Scientist: The target is a putative pre-16S rRNA nuclease from Actinomycetota: MKIVALDFGSARTGVAVSDATGTIARPLEVVERASSPDGLARVRAIVHEQEAERVVVGLPLTLRGEQGSQALATEEFVRALQDALEVPVESYDERFTTTLAAGAPGTAPEDARAAAHLLDSYLTRMRAR

The starting antibody Fv, numbered sequentially along each chain, is: VH: EVKLLESGPGLVQPSQTLSLTCTVSGFSLTDHSTSWVRQPPGKGLEWIAAIRLKGSKYYNSALKSRLSINRDTSKSQVFLKMNSLQTEDTAIYFCTRNHSGRIFKYWGPGTMVTVSS VL: DIQMTQSPPSLSASLGDKVTITCQASQDINDKLAWYQQKPGKAPRQLIRYASRLELGTPSRFSGSGSGRDFSFSISNVASEDIASYYCLQFYDGWTFGAGTKLEIK

Modelled complex:
Amino acid sequence: MKIVALDFGSARTGVAVSDATGTIARPLEVVERASSPDGLARVRAIVHEQEAERVVVGLPLTLRGEQGSQALATEEFVRALQDALEVPVESYDERFTTTLAAGAPGTAPEDARAAAHLLDSYLTRMRAR
Amino acid sequence: EVKLLESGPGLVQPSQTLSLTCTVSGFSLTDHSTSWVRQPPGKGLEWIAAIRLKGSKYYNSALKSRLSINRDTSKSQVFLKMNSLQTEDTAIYFCTRNHSGRIFKYWGPGTMVTVSS
Amino acid sequence: DIQMTQSPPSLSASLGDKVTITCQASQDINDKLAWYQQKPGKAPRQLIRYASRLELGTPSRFSGSGSGRDFSFSISNVASEDIASYYCLQFYDGWTFGAGTKLEIK
Repeated sequence: MKIVALDFGSARTGVAVSDATGTIARPLEVVERASSPDGLARVRAIVHEQEAERVVVGLPLTLRGEQGSQALATEEFVRALQDALEVPVESYDERFTTTLAAGAPGTAPEDARAAAHLLDSYLTRMRAR
Repeated sequence: EVKLLESGPGLVQPSQTLSLTCTVSGFSLTDHSTSWVRQPPGKGLEWIAAIRLKGSKYYNSALKSRLSINRDTSKSQVFLKMNSLQTEDTAIYFCTRNHSGRIFKYWGPGTMVTVSS
Repeated sequence: DIQMTQSPPSLSASLGDKVTITCQASQDINDKLAWYQQKPGKAPRQLIRYASRLELGTPSRFSGSGSGRDFSFSISNVASEDIASYYCLQFYDGWTFGAGTKLEIK
């Protein structure tokens, strides 16, 4: 199962994709203003180009599991994607993700590398289910 | 306006191969996924097969060994073949287009296929 | 494969009643459930997506709820035009319809 993961931010959204077996996550790109009409269209194009079967969006809950303003904005974005995409979209609790603070690693943008960490966490938990 | 129309043989004998055609209009097969769903008389709905935008093919695991889905994008047609027909394959066969979250929104009227000796 | 258990197989109701149909998934499917109405001789019509979100044109007397494995669909104030079969569909991994519920009016 090929999966696209989004690390949503109102200005910049990191995108990662799995391989066809759903085993390895890699950073892909950054989408500007992903909740705008042009941003949603770019996400749809990525999902089409990658032939993704599912989209996962990180849900930034507080450590106590509460929804702050960013979590509410993320849920609105998830609903917009669910209307725009032909594949299932789900939110995934980011508290399960071990994310290292970005330094100067690799050639991929920081936001896209964060999305890859999110996707790796999701793939690991999906296999344990 | 999105339209899908199924066509098929109506009556087929056991052990033969079913060939169905779905002709679509109002959208491109390269922009949307298309599925086949069947319904035996008086029974429930069963998803059979799908073909996605770039031509990737998916089959119901119970039927996979007997199924083949193909398309001709230039003719706006999707094809379903089912080998080794049995009387249990008697059903209305629907062509449907995916929408929002892999959910079937646009349906053809269906075509009845009767498998009988 | 994900199995869907839909109950009841049939319902008889009076006009104005509230009726409830349930679906249970064999595994957690989050909110990836849709509800369909099929009138005799017609193609199915989508009523609800993502467990609880009404499709455009679905009357507000229809509702859905649930997540995970247990889902409900309700019709309040049942009307004669609601005579149909109703199906759930999981779309989390592949597609599986429930067996259906036939609604009749007394």

Colleague: Every structure here, and every gain, loss or tie, is computed rather than measured.

Scientist: The first trial is H:Asn98Ile, in CDR-H3. With H: and L: marking antibody residues and target residues unprefixed, H:Asn98 just grazes Glu86. How is the predicted favourability of binding affected?

Colleague: It drops sharply, and the complex has no reliable placement. So slight a contact hardly explains that; perhaps the asparagine supports the loop's shape.

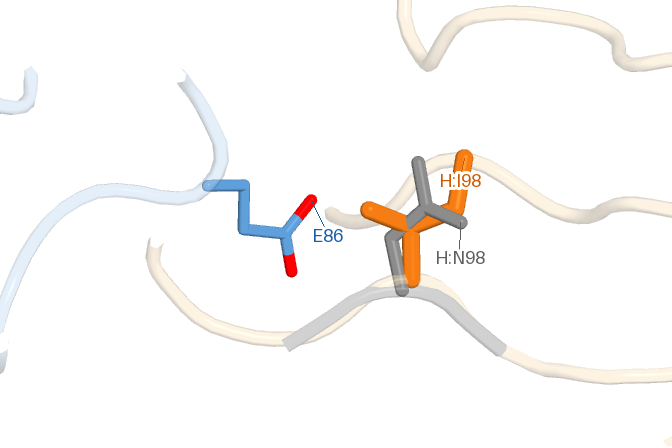
H:Asn98Ile overlaid on the baseline pose near Glu86, with the old side chain gray, the new orange and target residues blue. Dashes in these pictures mark polar contacts in a single prediction; some don't hold up in repeat predictions, and the text doesn't count them.

Scientist: Is the interaction likely to be reinforced by pairing H:Asn98Ile with L:Glu55Ala, whose CDR-L2 glutamate makes no lasting target contact?

Colleague: No, likely badly undermined, with the docking again uncertain. Isoleucine alone already does that, so the alanine's effect is hidden.

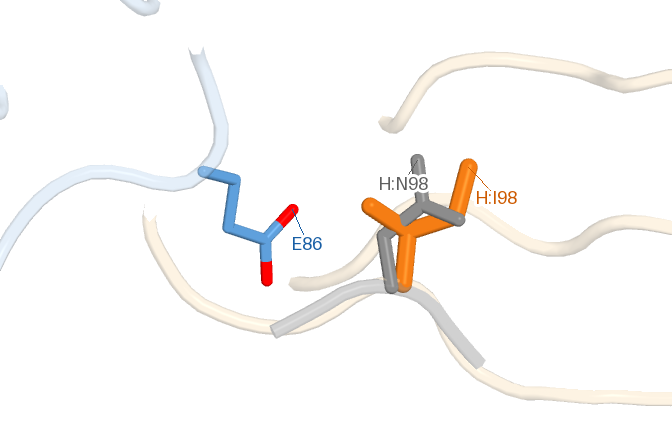
H:Asn98Ile overlaid on the baseline pose beside target Glu86.

Scientist: In CDR-H2, H:Arg52 hydrogen-bonds to the backbone of Glu51 and Ala52, while L:Asp93 in CDR-L3 rests on Met1. Do H:Arg52Met and L:Asp93Ile make a better or worse binder?

Colleague: A much worse predicted binder, with no dependable pose. Methionine cannot donate arginine's hydrogen bonds, though either mutation could be responsible.

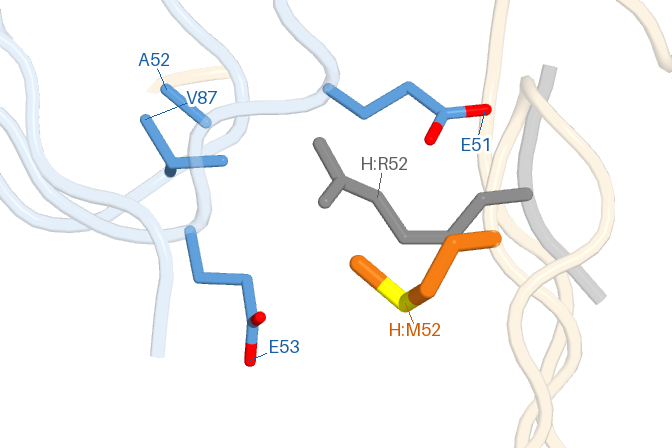
H:Arg52Met with target Glu51, Ala52, Glu53 and Val87.

Scientist: H:Gly55 brushes Glu51. L:Tyr50, in CDR-L2, lies against Gln82 and hydrogen-bonds to Val89's backbone. How do H:Gly55Ala and L:Tyr50Phe affect predicted binding?

Colleague: It falls steeply, and the pose is unresolved. Phenylalanine lacks the hydroxyl for that bond, and alanine may strain a glycine turn.

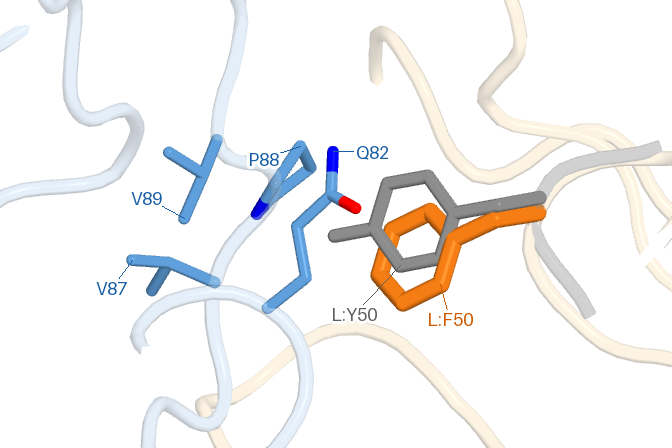
L:Tyr50Phe overlaid on the baseline pose near target Gln82, Pro88 and Val89.

Scientist: Framework residue L:Arg49 forms a salt bridge with Asp83. Is L:Arg49Glu likely to reinforce the interaction?

Colleague: No, likely severely undermined. No trustworthy complex emerges, plausibly because attraction to that helix's aspartate becomes repulsion.

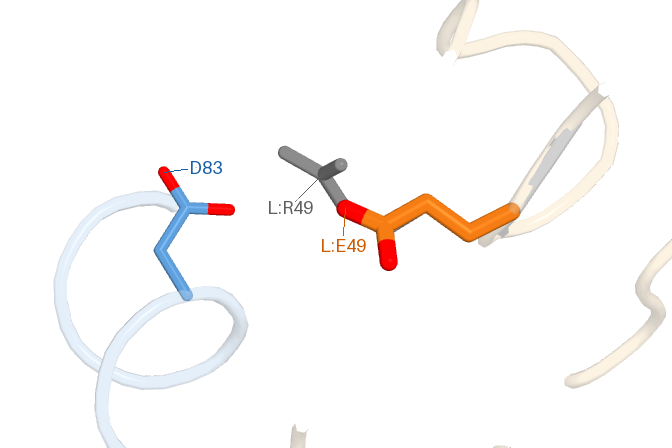
L:Arg49Glu overlaid on the baseline pose beside target Asp83.

Scientist: Does L:Arg49Gln with H:Tyr58Trp, whose CDR-H2 tyrosine leans on Glu53, make a better or worse binder?

Colleague: A far worse one in the prediction, without a settled pose. Neutral glutamine also forfeits the salt bridge, although tryptophan's bulk may contribute.

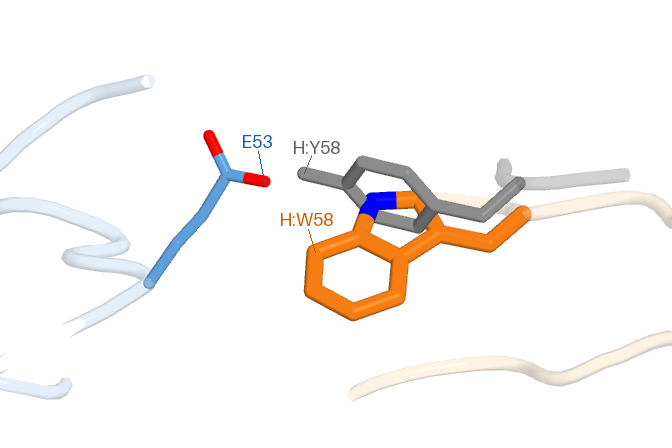
H:Tyr58Trp beside target Glu53.

Scientist: H:Arg102 pairs backbones with Glu86 and contacts Val87 and Pro88. L:Tyr92 lies against Arg54 and hydrogen-bonds to it and Arg129. What do H:Arg102Tyr and L:Tyr92Gln do to predicted binding?

Colleague: It goes down, and the placement is doubtful. Losing the ring against Arg54 may matter, but the mutations can't be separated.

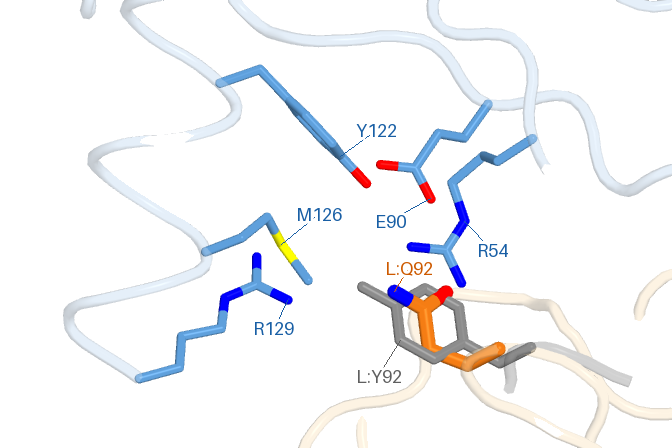
L:Tyr92Gln with target Arg54, Glu90, Tyr122 and Arg129.

Scientist: Are H:Arg52Gly and H:Tyr58Ser, both facing the loop from Glu51 to Glu53, likely to reinforce the interaction?

Colleague: No, likely greatly weakened, with no clear docking. As with methionine, the arginine's hydrogen bonds are a plausible loss.

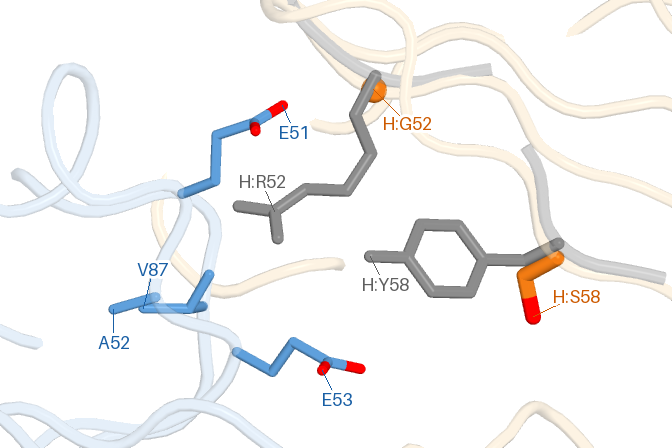
H:Arg52Gly and H:Tyr58Ser overlaid on the baseline pose near target Glu51, Ala52 and Glu53.

Scientist: Back at the Glu86 and Val89 contacts, do H:Asn98Ala and L:Tyr50Ser make a better or worse binder?

Colleague: A much worse predicted binder, its pose uncertain. Serine probably cannot reach as far as tyrosine, and alanine removes the amide that may support CDR-H3.

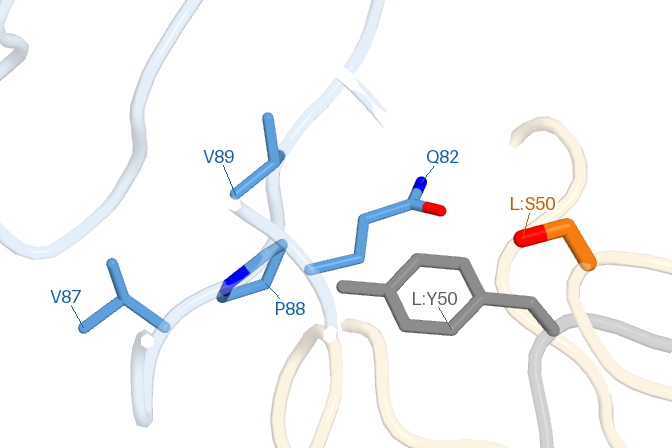
L:Tyr50Ser near target Gln82, Pro88 and Val89.

Scientist: H:Ser100 sits against Asp83, and H:Gly101 pairs backbones with Leu85. How do H:Ser100Lys and H:Gly101Val affect predicted binding?

Colleague: It drops heavily, leaving no credible pose. Branched valine may disrupt the close backbone approach, or lysine may not fit.

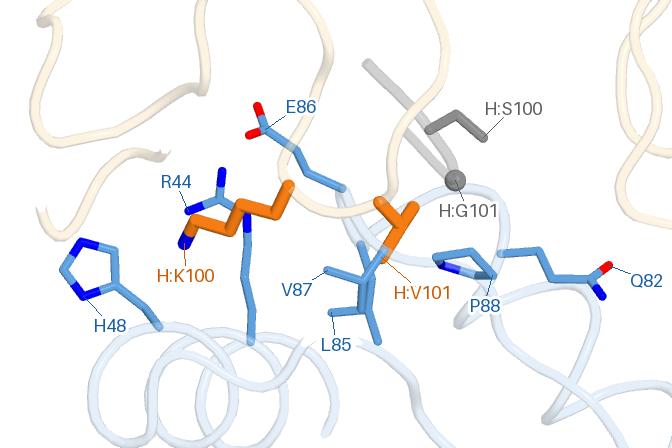
H:Ser100Lys and H:Gly101Val overlaid on the baseline pose near target Gln82, Leu85 and Glu86.

Scientist: Is H:Tyr58Thr alone, replacing the ring on Glu53, likely to reinforce the interaction?

Colleague: No, likely left about as is, so the baseline stays. Threonine makes no stable contact, and H:Ser56 loses its hydrogen bond to Glu51. The ring seems dispensable, which casts more suspicion on the mutations that accompanied its earlier replacements.

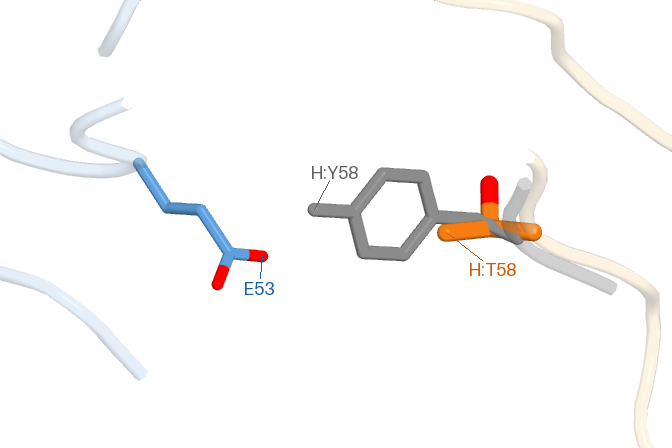
H:Tyr58Thr beside target Glu53.

Scientist: H:Leu53 in CDR-H2 contacts His48, and L:Phe91 in CDR-L3 contacts Pro88. Do H:Leu53Gln and L:Phe91Tyr make a better or worse binder?

Colleague: A far better predicted binder, and both enter the baseline. Glutamine keeps its contact and adds a hydrogen bond to His48's backbone, while tyrosine stays on Pro88. H:Arg52 gains packing and H:Lys54 a backbone hydrogen bond with Glu51, though H:Ser33 loses its bond to Glu86. An amide may suit this polar helix end, but neither mutation is isolated.

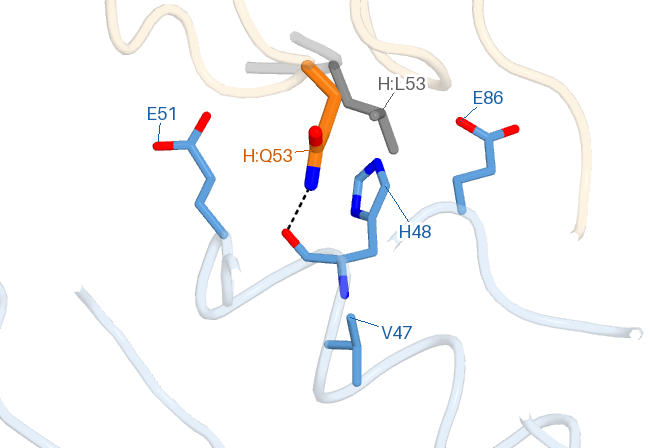
H:Leu53Gln with target Val47, His48, Glu51 and Glu86.

Scientist: H:His99 only skims Glu86. How does H:His99Gly affect predicted binding?

Colleague: It goes up, and this becomes the baseline. Glycine itself still only skims Glu86, but H:Arg97 gains a salt bridge to it, H:Ser100 hydrogen-bonds to Gln82's backbone, and H:Arg102 settles on Pro88. L:Tyr92 loses its bond to Arg129. Extra room or flexibility probably lets CDR-H3 seat better.

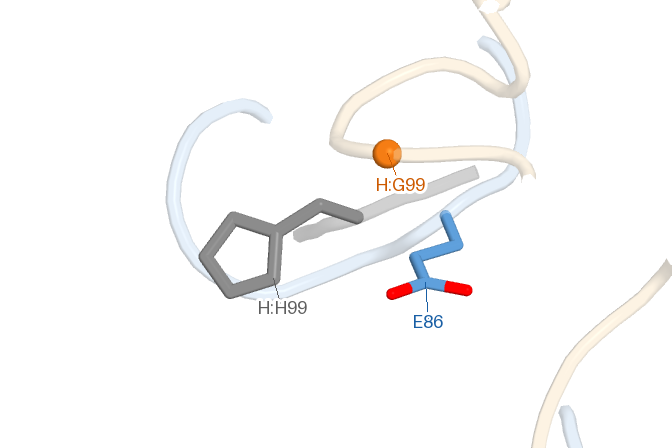
H:His99Gly beside target Glu86.

Scientist: L:Trp95, in CDR-L3, has no persistent target contact. Is L:Trp95Arg likely to reinforce the interaction?

Colleague: No, likely strongly undermined. Arginine finds no steady partner either, and the heavy chain loses contacts: H:Arg52 with Glu51's backbone, H:Ser100 with Gln82 and H:Arg102 with Pro88. The tryptophan may brace those loops.

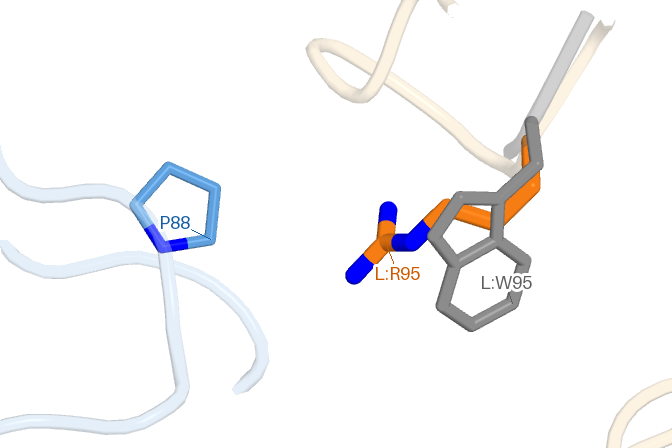
L:Trp95Arg near target Pro88.

Scientist: L:Asn30, in CDR-L1, lightly touches Glu90. Does L:Asn30Lys make a better or worse binder?

Colleague: A much worse predicted binder, with no reliable pose. A positive charge near glutamate looks attractive, so the contacts don't explain it.

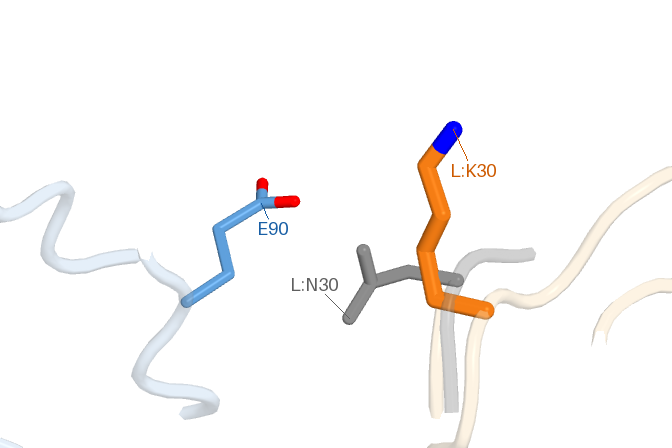
L:Asn30Lys beside target Glu90.

Scientist: H:Gln53 rests on His48. How does H:Gln53Glu, combined with the noncontacting L:Trp95's change to arginine, affect predicted binding?

Colleague: It falls sharply, and the docking is unclear. Glutamate might be repelled by Glu51 and Glu86, but L:Trp95Arg is already damaging alone.

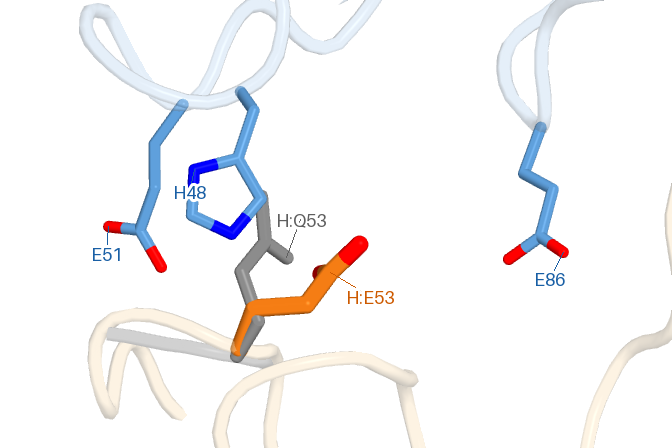
H:Gln53Glu overlaid on the baseline pose near target His48, Glu51 and Glu86.

Scientist: H:Ser100 hydrogen-bonds to Gln82's backbone, while H:Arg102 pairs backbones with Glu86 and touches Pro88. Are H:Ser100Pro and H:Arg102Gly likely to reinforce the interaction?

Colleague: Yes, likely reinforced, and both are kept. Proline gives up the hydrogen bond and just brushes Gln82, Asp83, Leu85 and Glu86. Glycine loses the Pro88 contact but preserves the backbone pairing. Loop shape may matter more here than side-chain contacts, though the credit can't be divided.

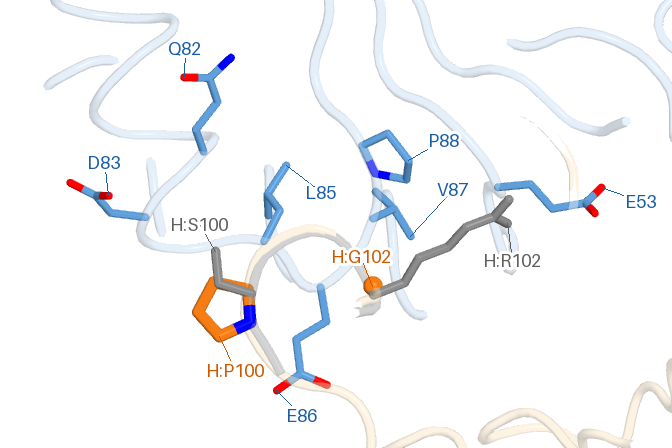
H:Ser100Pro and H:Arg102Gly near target Gln82, Asp83, Leu85, Glu86 and Pro88.

Scientist: Which design is best overall?

Colleague: That one, carrying H:Leu53Gln, H:His99Gly, H:Ser100Pro, H:Arg102Gly and L:Phe91Tyr. It is predicted to bind far better than the start, with a confidently modelled interface: VH: EVKLLESGPGLVQPSQTLSLTCTVSGFSLTDHSTSWVRQPPGKGLEWIAAIRQKGSKYYNSALKSRLSINRDTSKSQVFLKMNSLQTEDTAIYFCTRNGPGGIFKYWGPGTMVTVSS VL: DIQMTQSPPSLSASLGDKVTITCQASQDINDKLAWYQQKPGKAPRQLIRYASRLELGTPSRFSGSGSGRDFSFSISNVASEDIASYYCLQYYDGWTFGAGTKLEIK

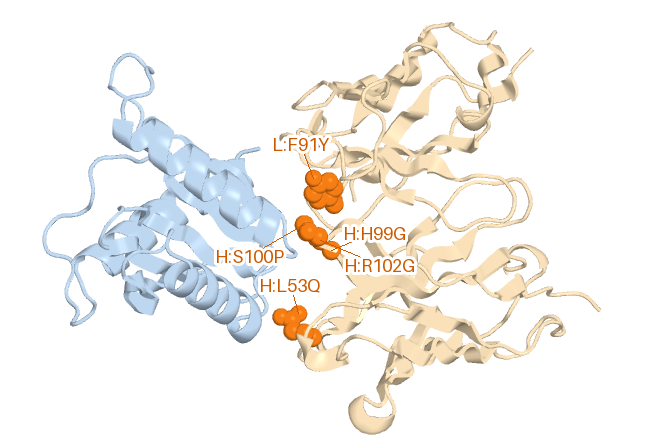
The final complex, with the target pale blue, the binder pale orange and the changed side chains as orange spheres.

Scientist: What does this target want from a binder?

Colleague: The predictions favour a compact CDR-H3, with glycine at H:99, proline at H:100, glycines at H:101 and H:102 pairing with the backbone of Leu85 and Glu86, and H:Arg97 meeting Glu86's charge. They favour hydrogen-bond donors, H:Gln53 and H:Arg52, at His48 and the Glu51 loop. On the light chain, L:Arg49 and L:Arg53 complement Asp83, while tyrosines at L:50, L:91 and L:92 meet Val89's backbone, Pro88 and Arg54. H:58 tolerates threonine.

They disfavour reversing the charge at L:49, putting isoleucine at H:98, and placing positive residues at L:30 or L:95. Those last three positions make little or no target contact in their trials, so being peripheral doesn't make a residue safe to change.